Mutating an antibody Fv against a Caenorhabditis DUF148 domain-containing protein

The target, a DUF148 domain-containing protein from Caenorhabditis: MDVPFQNPDVLRLAELQVNPILDALNNAFDEFSRVVKARPSLTTAVIVENIREELIGFVNVITMQMNTGNVTGLVNHLLDAQNMTQKIIMVTRKIRFENGCRGFHVTD

The starting antibody Fv: VH: QVQLQESGPGLVKPSETLSLTCTVSGFSISNYDLHWVRQAPGKGLEWLGVIQSDGSTVYNTPFTSRLTISVDTSKNQFSLKLSSVTAADTAVYYCARQEKSQGFHWGQGTLVTVSS VL: EIVLTQSPDFQSVTPKEKVTITCRASQSLMGLLHWYQQKPDQSPKLLIKHADTLESGIPSRFSGSGSGTDFTLTINSLEAEDAATYYCQQGLYYPFTFGQGTKLEIK

A model of the two together, with the target as the first chain:
């Protein structure tokens, strides 16, 4: 998707979206971590830490692009962060459903 | 076993450059992010900057014009230089290591006094 | 820059009692909130990493909790040796920042 420079404030508009987008990503990760840790294991701990490191990578790249004025990079990584947020939410819903199913017995 | 030890002059004159070295034992510094933090007497902790395992540096905003952090992997050391010091730079200076997104493991600290 | 606000600034506490210290962040931290203990004339010591994970060698009376912007350090049965200043630290956004500290004293 092209982002046309019809408005000279495109960088400023992108910068205004950084905090809301990263907050949503952070909140999605927090809920993911909580749901996964409801059934703790060595495997779940490794999964949570690996995803955390990947998301820290998003934060670092977005911060660098904002500080260097890389508008195209910033917009693209903000979109990627939004997509990652939705993927995390979807995976969390699937895991929450599976945890709920495991809490039911045949006689329930 | 794993230790970080700060060294350098305890007294520095105003307008001169504060220079400290952190000597590390028990791990190779090339695998970690390496930080400097300071604490003025009776005050809280202030993060100064980092040199990351890939050699890149990030400095806290007030120090960007005065601070240099560098590494010497052959000596397993990293260093801090803070130029144009004033009495406000009097503090205990700590080096610290960080593995990935983990917390800090700290050196013993060294007091640097800036006085004429 | 992320501001961390600790509460209380100071607390005088009787041994064996439960102590709770809070840290509120100006932005969500993805659980990258660490707790340190600093005894007089000593360097800070890592107690809790990632909000809730006890560092190896730290007594089990220490625990951490919280997510988003609100975090808590708990000492479930205070010992005399726990008299110290406690700091929270965020490790998500550069520059890394610390709370102002909470000083605990023994009555």
């Amino acid at each position: 998707m092209d982002v046309p420079f019809q408005n000279p404030d495109v960088l400023r508009l992108a910068e205004l979206q950084v905090n809301p987008i990263l907050d949503a990503l952070n909140n999605a990760f927090d809920e993911f971590s909580r749901v996964v840790k409801a059934r703790p294991s060595l495997t779940t701990a490794v999964i949570v830490e690996n995803i955390r490191e990947e998301l820290i990578g998003f934060v670092n790249v977005i911060t660098m692009q904002m500080n260097t004025g890389n508008v195209t990079g910033l917009v693209n990584h903000l979109l990627d962060a939004q997509n990652m947020t939705q993927k995390i939410i979807m995976v969390t819903r699937k895991i929450r459903f599976e945890n709920g199913c495991r809490g039911f017995h045949v006689t329930d | 076993q794993v230790q970080l030890q700060e060294s350098g002059p305890g007294l520095v004159k105003p307008s001169e450059t504060l220079s400290l070295t952190c000597t590390v034992s028990g791990f190779s510094i090339s695998n970690y992010d390496l930080h400097w933090v300071r604490q003025a007497p009776g005050k809280g902790l202030e993060w100064l900057g980092v040199i990351q395992s890939d050699g890149s540096t990030v400095y806290n905003t007030p120090f960007t014009s005065r601070l240099t952090i560098s590494v010497d992997t052959s000596k397993n050391q990293f260093s801090l230089k803070l130029s144009s010091v004033t009495a406000a730079d009097t503090a205990v200076y700590y080096c610290a290591r960080q593995e990935k997104s983990q917390g800090f493991h700290w050196g013993q600290g060294t007091l640097v006094t800036v006085s004429s | 820059e992320i501001v961390l606000t600790q509460s209380p600034d100071f607390q005088s506490v009787t041994p064996k009692e439960k102590v709770t210290i809070t840290c509120r962040a100006s932005q969500s931290l993805m659980g990258l909130l660490h707790w340190y203990q600093q005894k007089p004339d000593q360097s800070p010591k890592l107690l809790i990493k990632h909000a809730d994970t006890l560092e190896s060698g730290i007594p089990s009376r220490f625990s951490g909790s919280g997510s988003g912007t609100d975090f808590t350090l708990t000492i479930n049965s205070l010992e005399a040796e726990d008299a110290a200043t406690y700091y929270c630290q965020q490790g998500l956004y550069y520059p890394f920042t610390f709370g102002q500290g909470t000083k605990l004293e023994i009555k």

The site was a helical surface where target F29, L55, I56 and V59 lay among the polar N26, D30, R52 and E53. Light-chain loops made most of the starting contacts, while heavy-chain CDR-H3 reached target E53. Residues are numbered sequentially along each chain, and each variant was built on the template, the best design so far. All structures and binding effects here were computed, and none is an experimental measurement.

Relative to the template, light-chain Q27H+H50W+Y93I made the predicted interaction far weaker. Q27 had only grazed the target, but H50 had hydrogen-bonded to target E49 and Y93 to target N26, a bond that an isoleucine side chain cannot make. The variant could not be placed reliably, and no one mutation could be blamed.

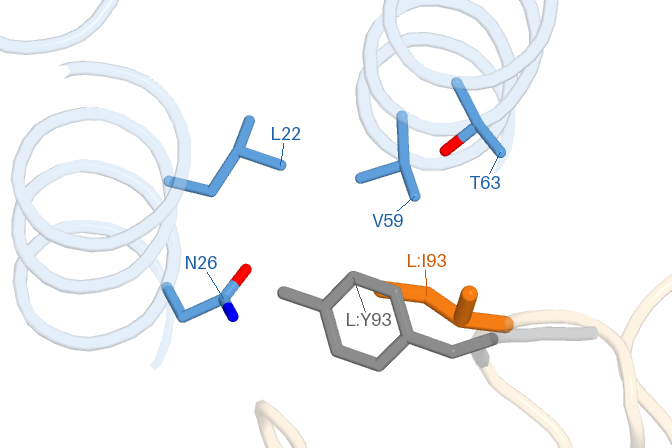
Light-chain Y93I overlaid on the template's pose, with the old side chain gray, the new one orange and target L22, N26, V59 and T63 blue. These views use one predicted model apiece and draw its polar contacts as dashes; some don't hold up in repeat predictions, and the text doesn't count them.

Heavy-chain S101N with light-chain G31A+L92I greatly reduced predicted affinity. S101 had hydrogen-bonded to target E53, G31 had brushed target D30 and R52, and L92 had rested against target V59. Added bulk or altered branching may have spoiled the fit, but no dependable pose emerged to show how.

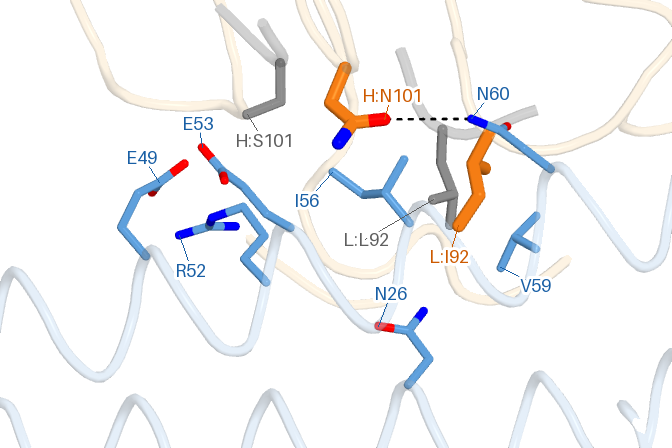
Heavy-chain S101N and light-chain L92I with target E53, I56 and V59.

In the light-chain L92D variant, predicted recognition of the target was poorer than in the template. Its binding geometry was uncertain, but replacing leucine with a carboxylate plausibly sacrificed the hydrophobic contact with target V59.

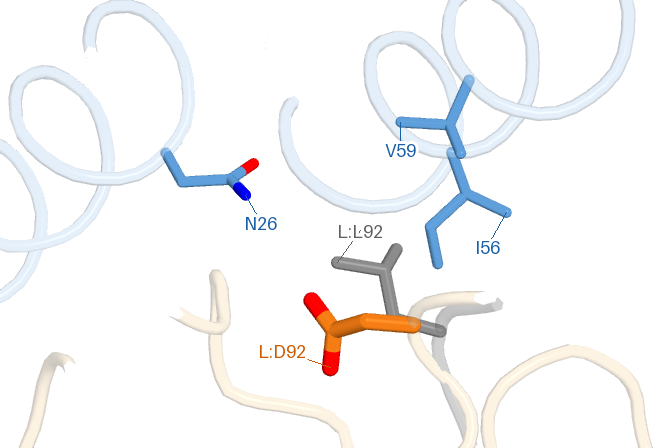
Light-chain L92D overlaid on the template's pose, near target N26, I56 and V59.

The variant combining heavy-chain S101Y with light-chain S28D+Y93L was predicted to bind far worse. The original residues had all made hydrogen bonds, S101 to target E53, and Y93 and the S28 backbone to target N26. Leucine lacks tyrosine's hydroxyl, and aspartate might repel nearby target D30, though there was no trustworthy pose to support either explanation.

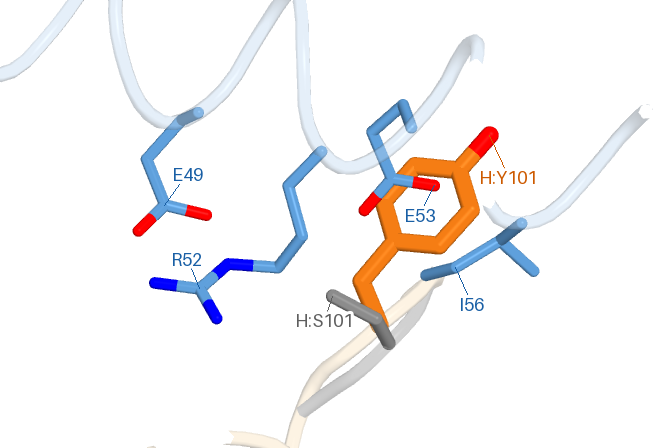
Heavy-chain S101Y overlaid on the template's pose, near target E49, R52, E53 and I56.

Where light-chain G31S was made, predicted affinity fell sharply. Glycine had only skimmed target D30 and R52, yet the variant found no convincing placement. This position may have lacked room for a side chain, or needed a backbone conformation that glycine adopts easily.

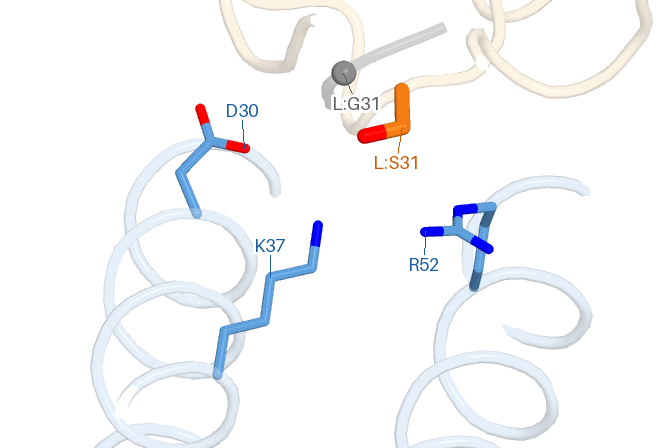
Light-chain G31S with target D30, K37 and R52.

Relative to the template, light-chain M30I made the modelled interaction stronger. Methionine had nestled against target N26, F29, L55 and I56. Isoleucine packed against target N26, F29, R52 and L55 and kept the backbone hydrogen bond to R52. Meanwhile, target D30 gained a hydrogen bond from light-chain S28 and lost one from the light-chain G68 backbone. The less flexible, branched side chain may have seated the loop better on this largely hydrophobic patch. This variant became the template.

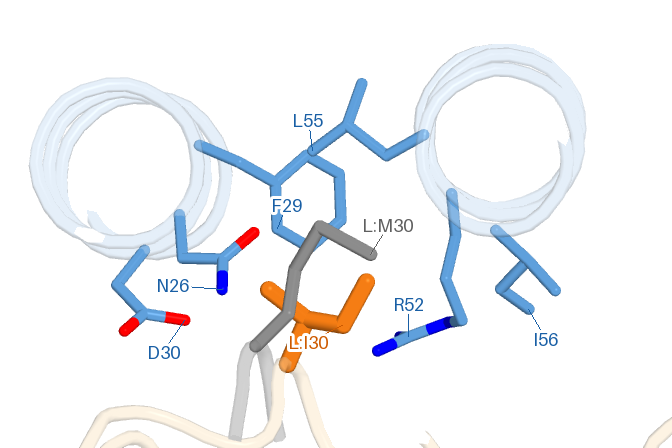
Light-chain M30I among target N26, F29, R52, L55 and I56.

The light-chain L92Y mutation greatly reduced computed affinity. Leucine had lain against target I56 and V59, and the larger aromatic ring may not have fitted there, although its position could not be established.

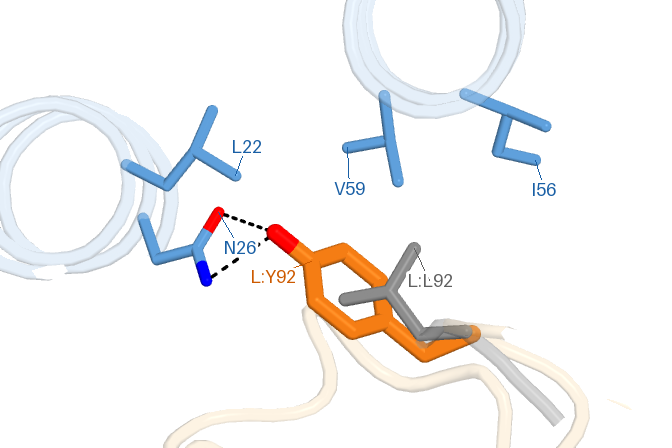
Light-chain L92Y with target L22, N26, I56 and V59.

In the light-chain Q27N+L92Y+Y93V variant, predicted recognition was poorer than in the template. Q27 had made only glancing contact with target N19 and D23, but the variant again replaced the leucine on target I56 and V59 and removed the tyrosine bonded to target N26. Its own contacts remained uncertain.

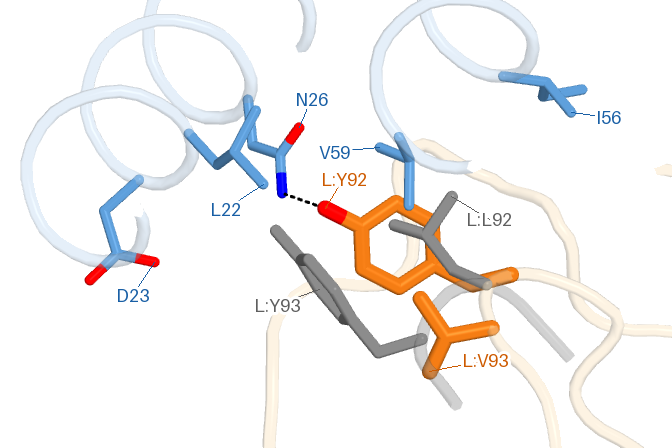
Light-chain L92Y+Y93V with target L22, N26, I56 and V59.

The variant carrying heavy-chain I29V+Q52V and light-chain T53K was predicted to bind far better. Direct contacts did not explain this: heavy-chain position 52 merely brushed target M64 before and after, and the other two had no consistent target contact. Elsewhere, light-chain Q27 gained packing against target N19, light-chain H50 a hydrogen bond to target R52, and the light-chain G91 backbone one to target N60. The mutations may have adjusted the loops indirectly, but none could be credited alone. All three were carried into the template.

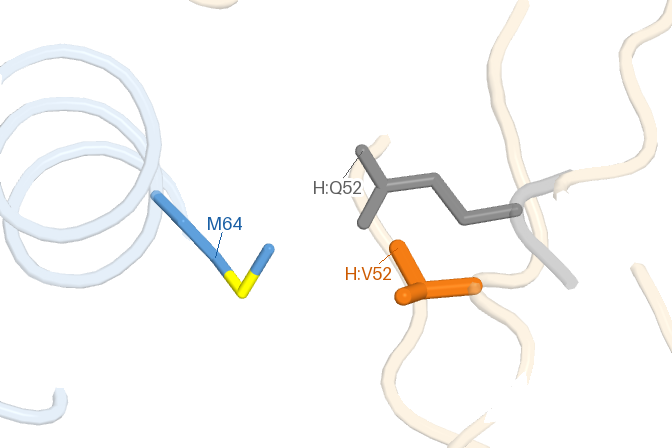
Heavy-chain Q52V beside target M64.

Where light-chain S28N was made, expected affinity dropped steeply. Serine had hydrogen-bonded to target D30 and, through its backbone, to target D23 and N26. Asparagine lost the D23 bond, kept the others, and added packing against target N26 and a bond to target N27. New contacts thus did not guarantee a gain, perhaps because the smaller serine let the backbone sit better against the helix.

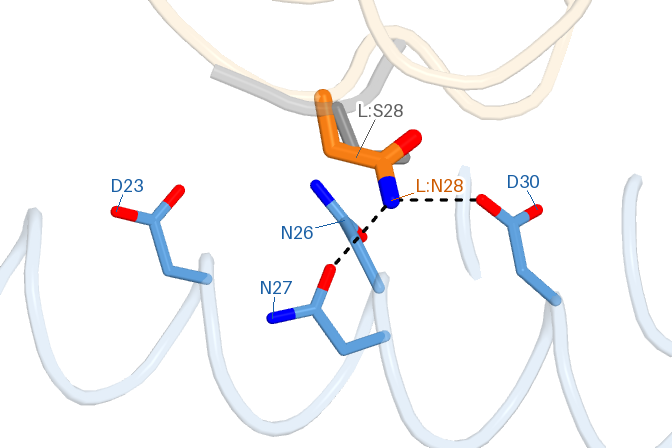
Light-chain S28N with target D23, N26, N27 and D30.

Relative to the template, light-chain I30F+Y93F+Y94L made the predicted interaction far weaker. The antibody shifted, and its F30 left the patch around target F29, R52 and L55 to lie against target L22, D23, N26 and V59. Light-chain F93 lost the hydrogen bond to target N26, while L94 touched target N67 instead of N60, T63 and M64. Phenylalanine may have been too bulky at position 30, though its effect was not isolated.

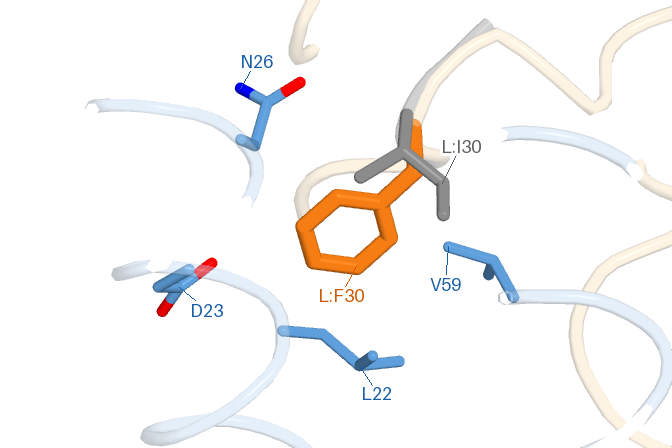
Light-chain I30F near target L22, D23, N26 and V59, with the template overlaid on the variant's pose.

The light-chain L32Q+H50E+L92N mutations greatly reduced modelled affinity. Both leucines had covered target I56, and H50 had packed against and hydrogen-bonded to target R52. No reliable complex emerged, possibly because polar amides were poor partners for the hydrophobic surface.

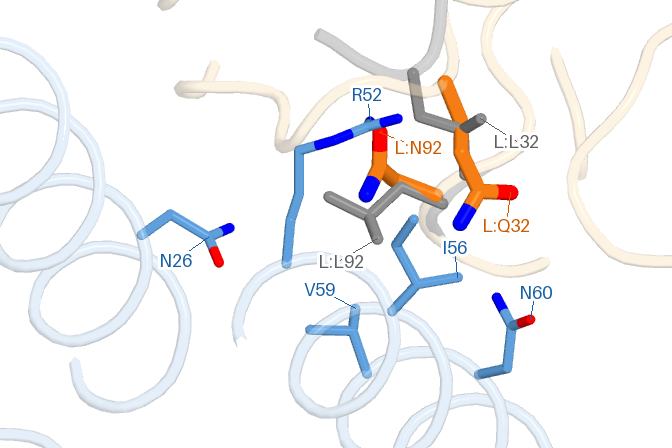
Light-chain L32Q+L92N overlaid on the template's pose, near target R52, I56, V59 and N60.

In the light-chain I30V variant, predicted recognition was far poorer than in the template. Valine, one carbon smaller, still touched target N26, F29 and L55 and kept the backbone bond to target R52, but no longer packed against R52 or I56. The hydrogen bonds from light-chain H50 and G91 also disappeared. Branching alone was apparently insufficient without isoleucine's reach.

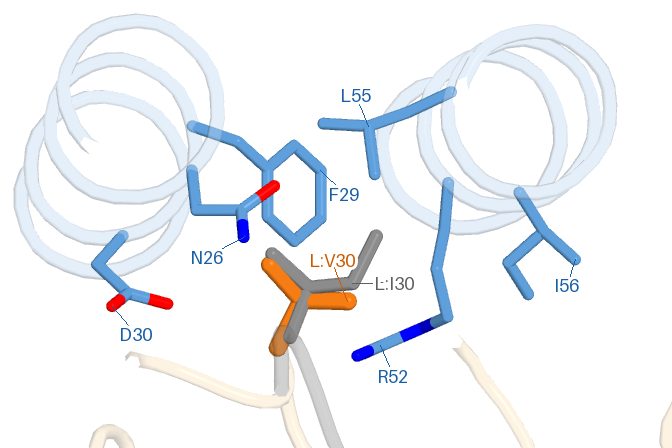
Light-chain I30V among target N26, F29, R52, L55 and I56.

The light-chain I30M+L32N+Y94F variant was expected to bind far worse. Methionine picked up target L25 but lost packing against F29, R52 and I56, whereas light-chain N32 and F94 kept their predecessors' contacts. A new salt bridge from light-chain K53 to target E49 came with the loss of the light-chain H50 bond to target R52. The contacts pointed toward position 30 without proving it responsible.

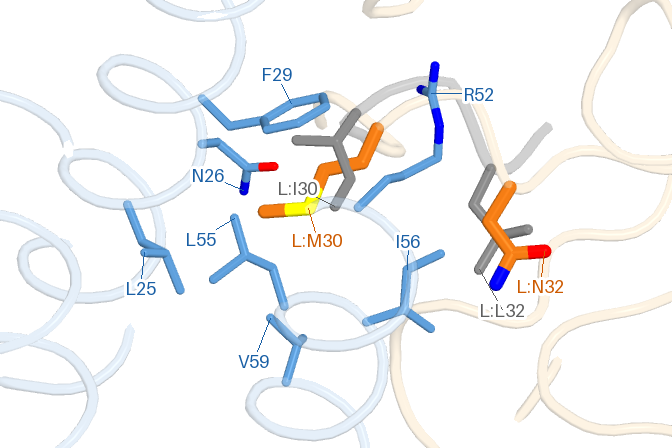
Light-chain I30M+L32N with target L25, F29, R52, L55 and I56.

Where heavy-chain D33N+V58N and light-chain L32A were made, predicted affinity was roughly preserved. Heavy-chain position 33 had no lasting target contact either way, heavy-chain N58 kept target M64 but lost N67, and light-chain A32 still reached target I56. New heavy-chain contacts with target E53 and M64 may have offset light-chain losses at target N19 and R52. The template stayed unchanged.

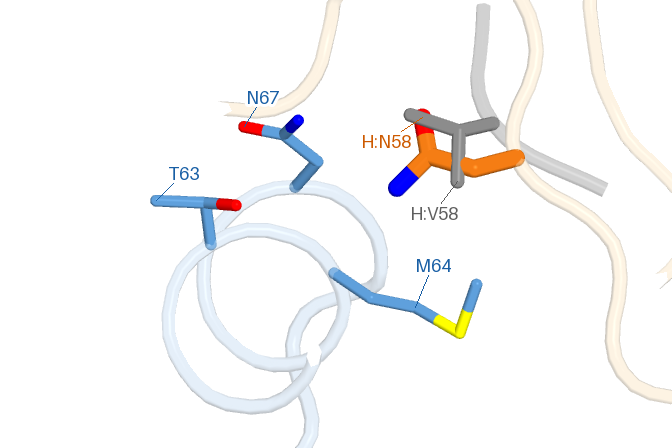
Heavy-chain V58N with target T63, M64 and N67.

Relative to the template, light-chain G91N+Y93H+Y94Q made the computed interaction far weaker. The G91 backbone had bonded to target N60, while the two tyrosines had spread over target L22, V59, N60, T63 and M64. The new arrangement was uncertain, but smaller polar replacements for the tyrosines would likely cover less surface, and losing glycine might reshape the loop.

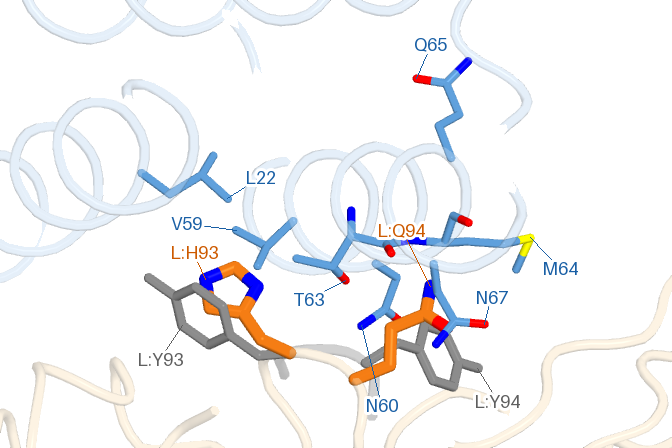
Light-chain Y93H+Y94Q overlaid on the template's pose, near target L22, V59, N60, T63 and M64.

The light-chain L92N mutation greatly reduced predicted affinity. Leucine had packed against target I56 and V59, with its backbone bonded to target N60. Asparagine gave no credible pose despite its similar shape, suggesting that leucine's hydrophobic character mattered.

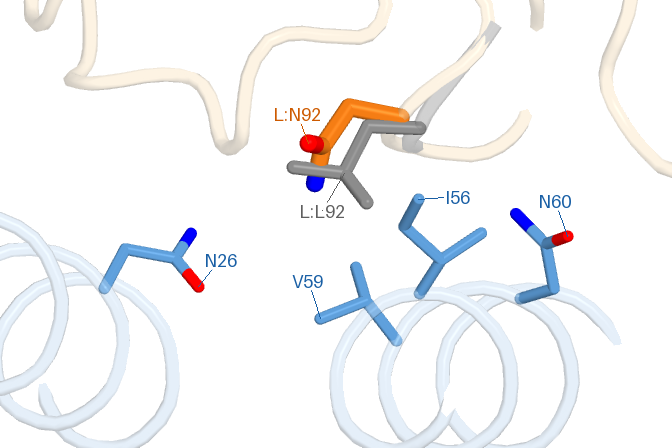
Light-chain L92N overlaid on the template's pose, near target N26, I56, V59 and N60.

The best design carried heavy-chain I29V+Q52V and light-chain M30I+T53K. It was predicted to bind far better than the starting antibody, with a confidently modelled interface.

Its sequence: VH: QVQLQESGPGLVKPSETLSLTCTVSGFSVSNYDLHWVRQAPGKGLEWLGVIVSDGSTVYNTPFTSRLTISVDTSKNQFSLKLSSVTAADTAVYYCARQEKSQGFHWGQGTLVTVSS VL: EIVLTQSPDFQSVTPKEKVTITCRASQSLIGLLHWYQQKPDQSPKLLIKHADKLESGIPSRFSGSGSGTDFTLTINSLEAEDAATYYCQQGLYYPFTFGQGTKLEIK

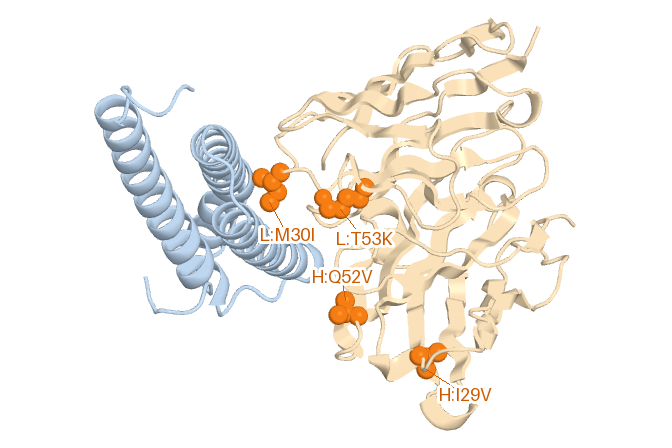
The final complex, with the target pale blue, the antibody pale orange and side chains that differ from the start as orange spheres.

Against this target, the predictions favored well-fitted aliphatic side chains at the center: isoleucine at light-chain 30 against target F29, R52, L55 and I56, and leucine at light-chain 92 against target I56 and V59. Around them, they favored small residues at light-chain S28 and G31. Light-chain H50 engaged target R52, Y93 bonded to target N26, and Y94 covered target N60, T63 and M64, though these three were only ever mutated alongside other positions. The favored heavy-chain I29V+Q52V and light-chain T53K, which had little direct contact, were likewise supported only as a set.

The predictions argued against valine or methionine at light-chain 30, aspartate, asparagine or tyrosine at light-chain 92, and enlarging light-chain S28 or G31, even when a larger side chain offered a new hydrogen bond.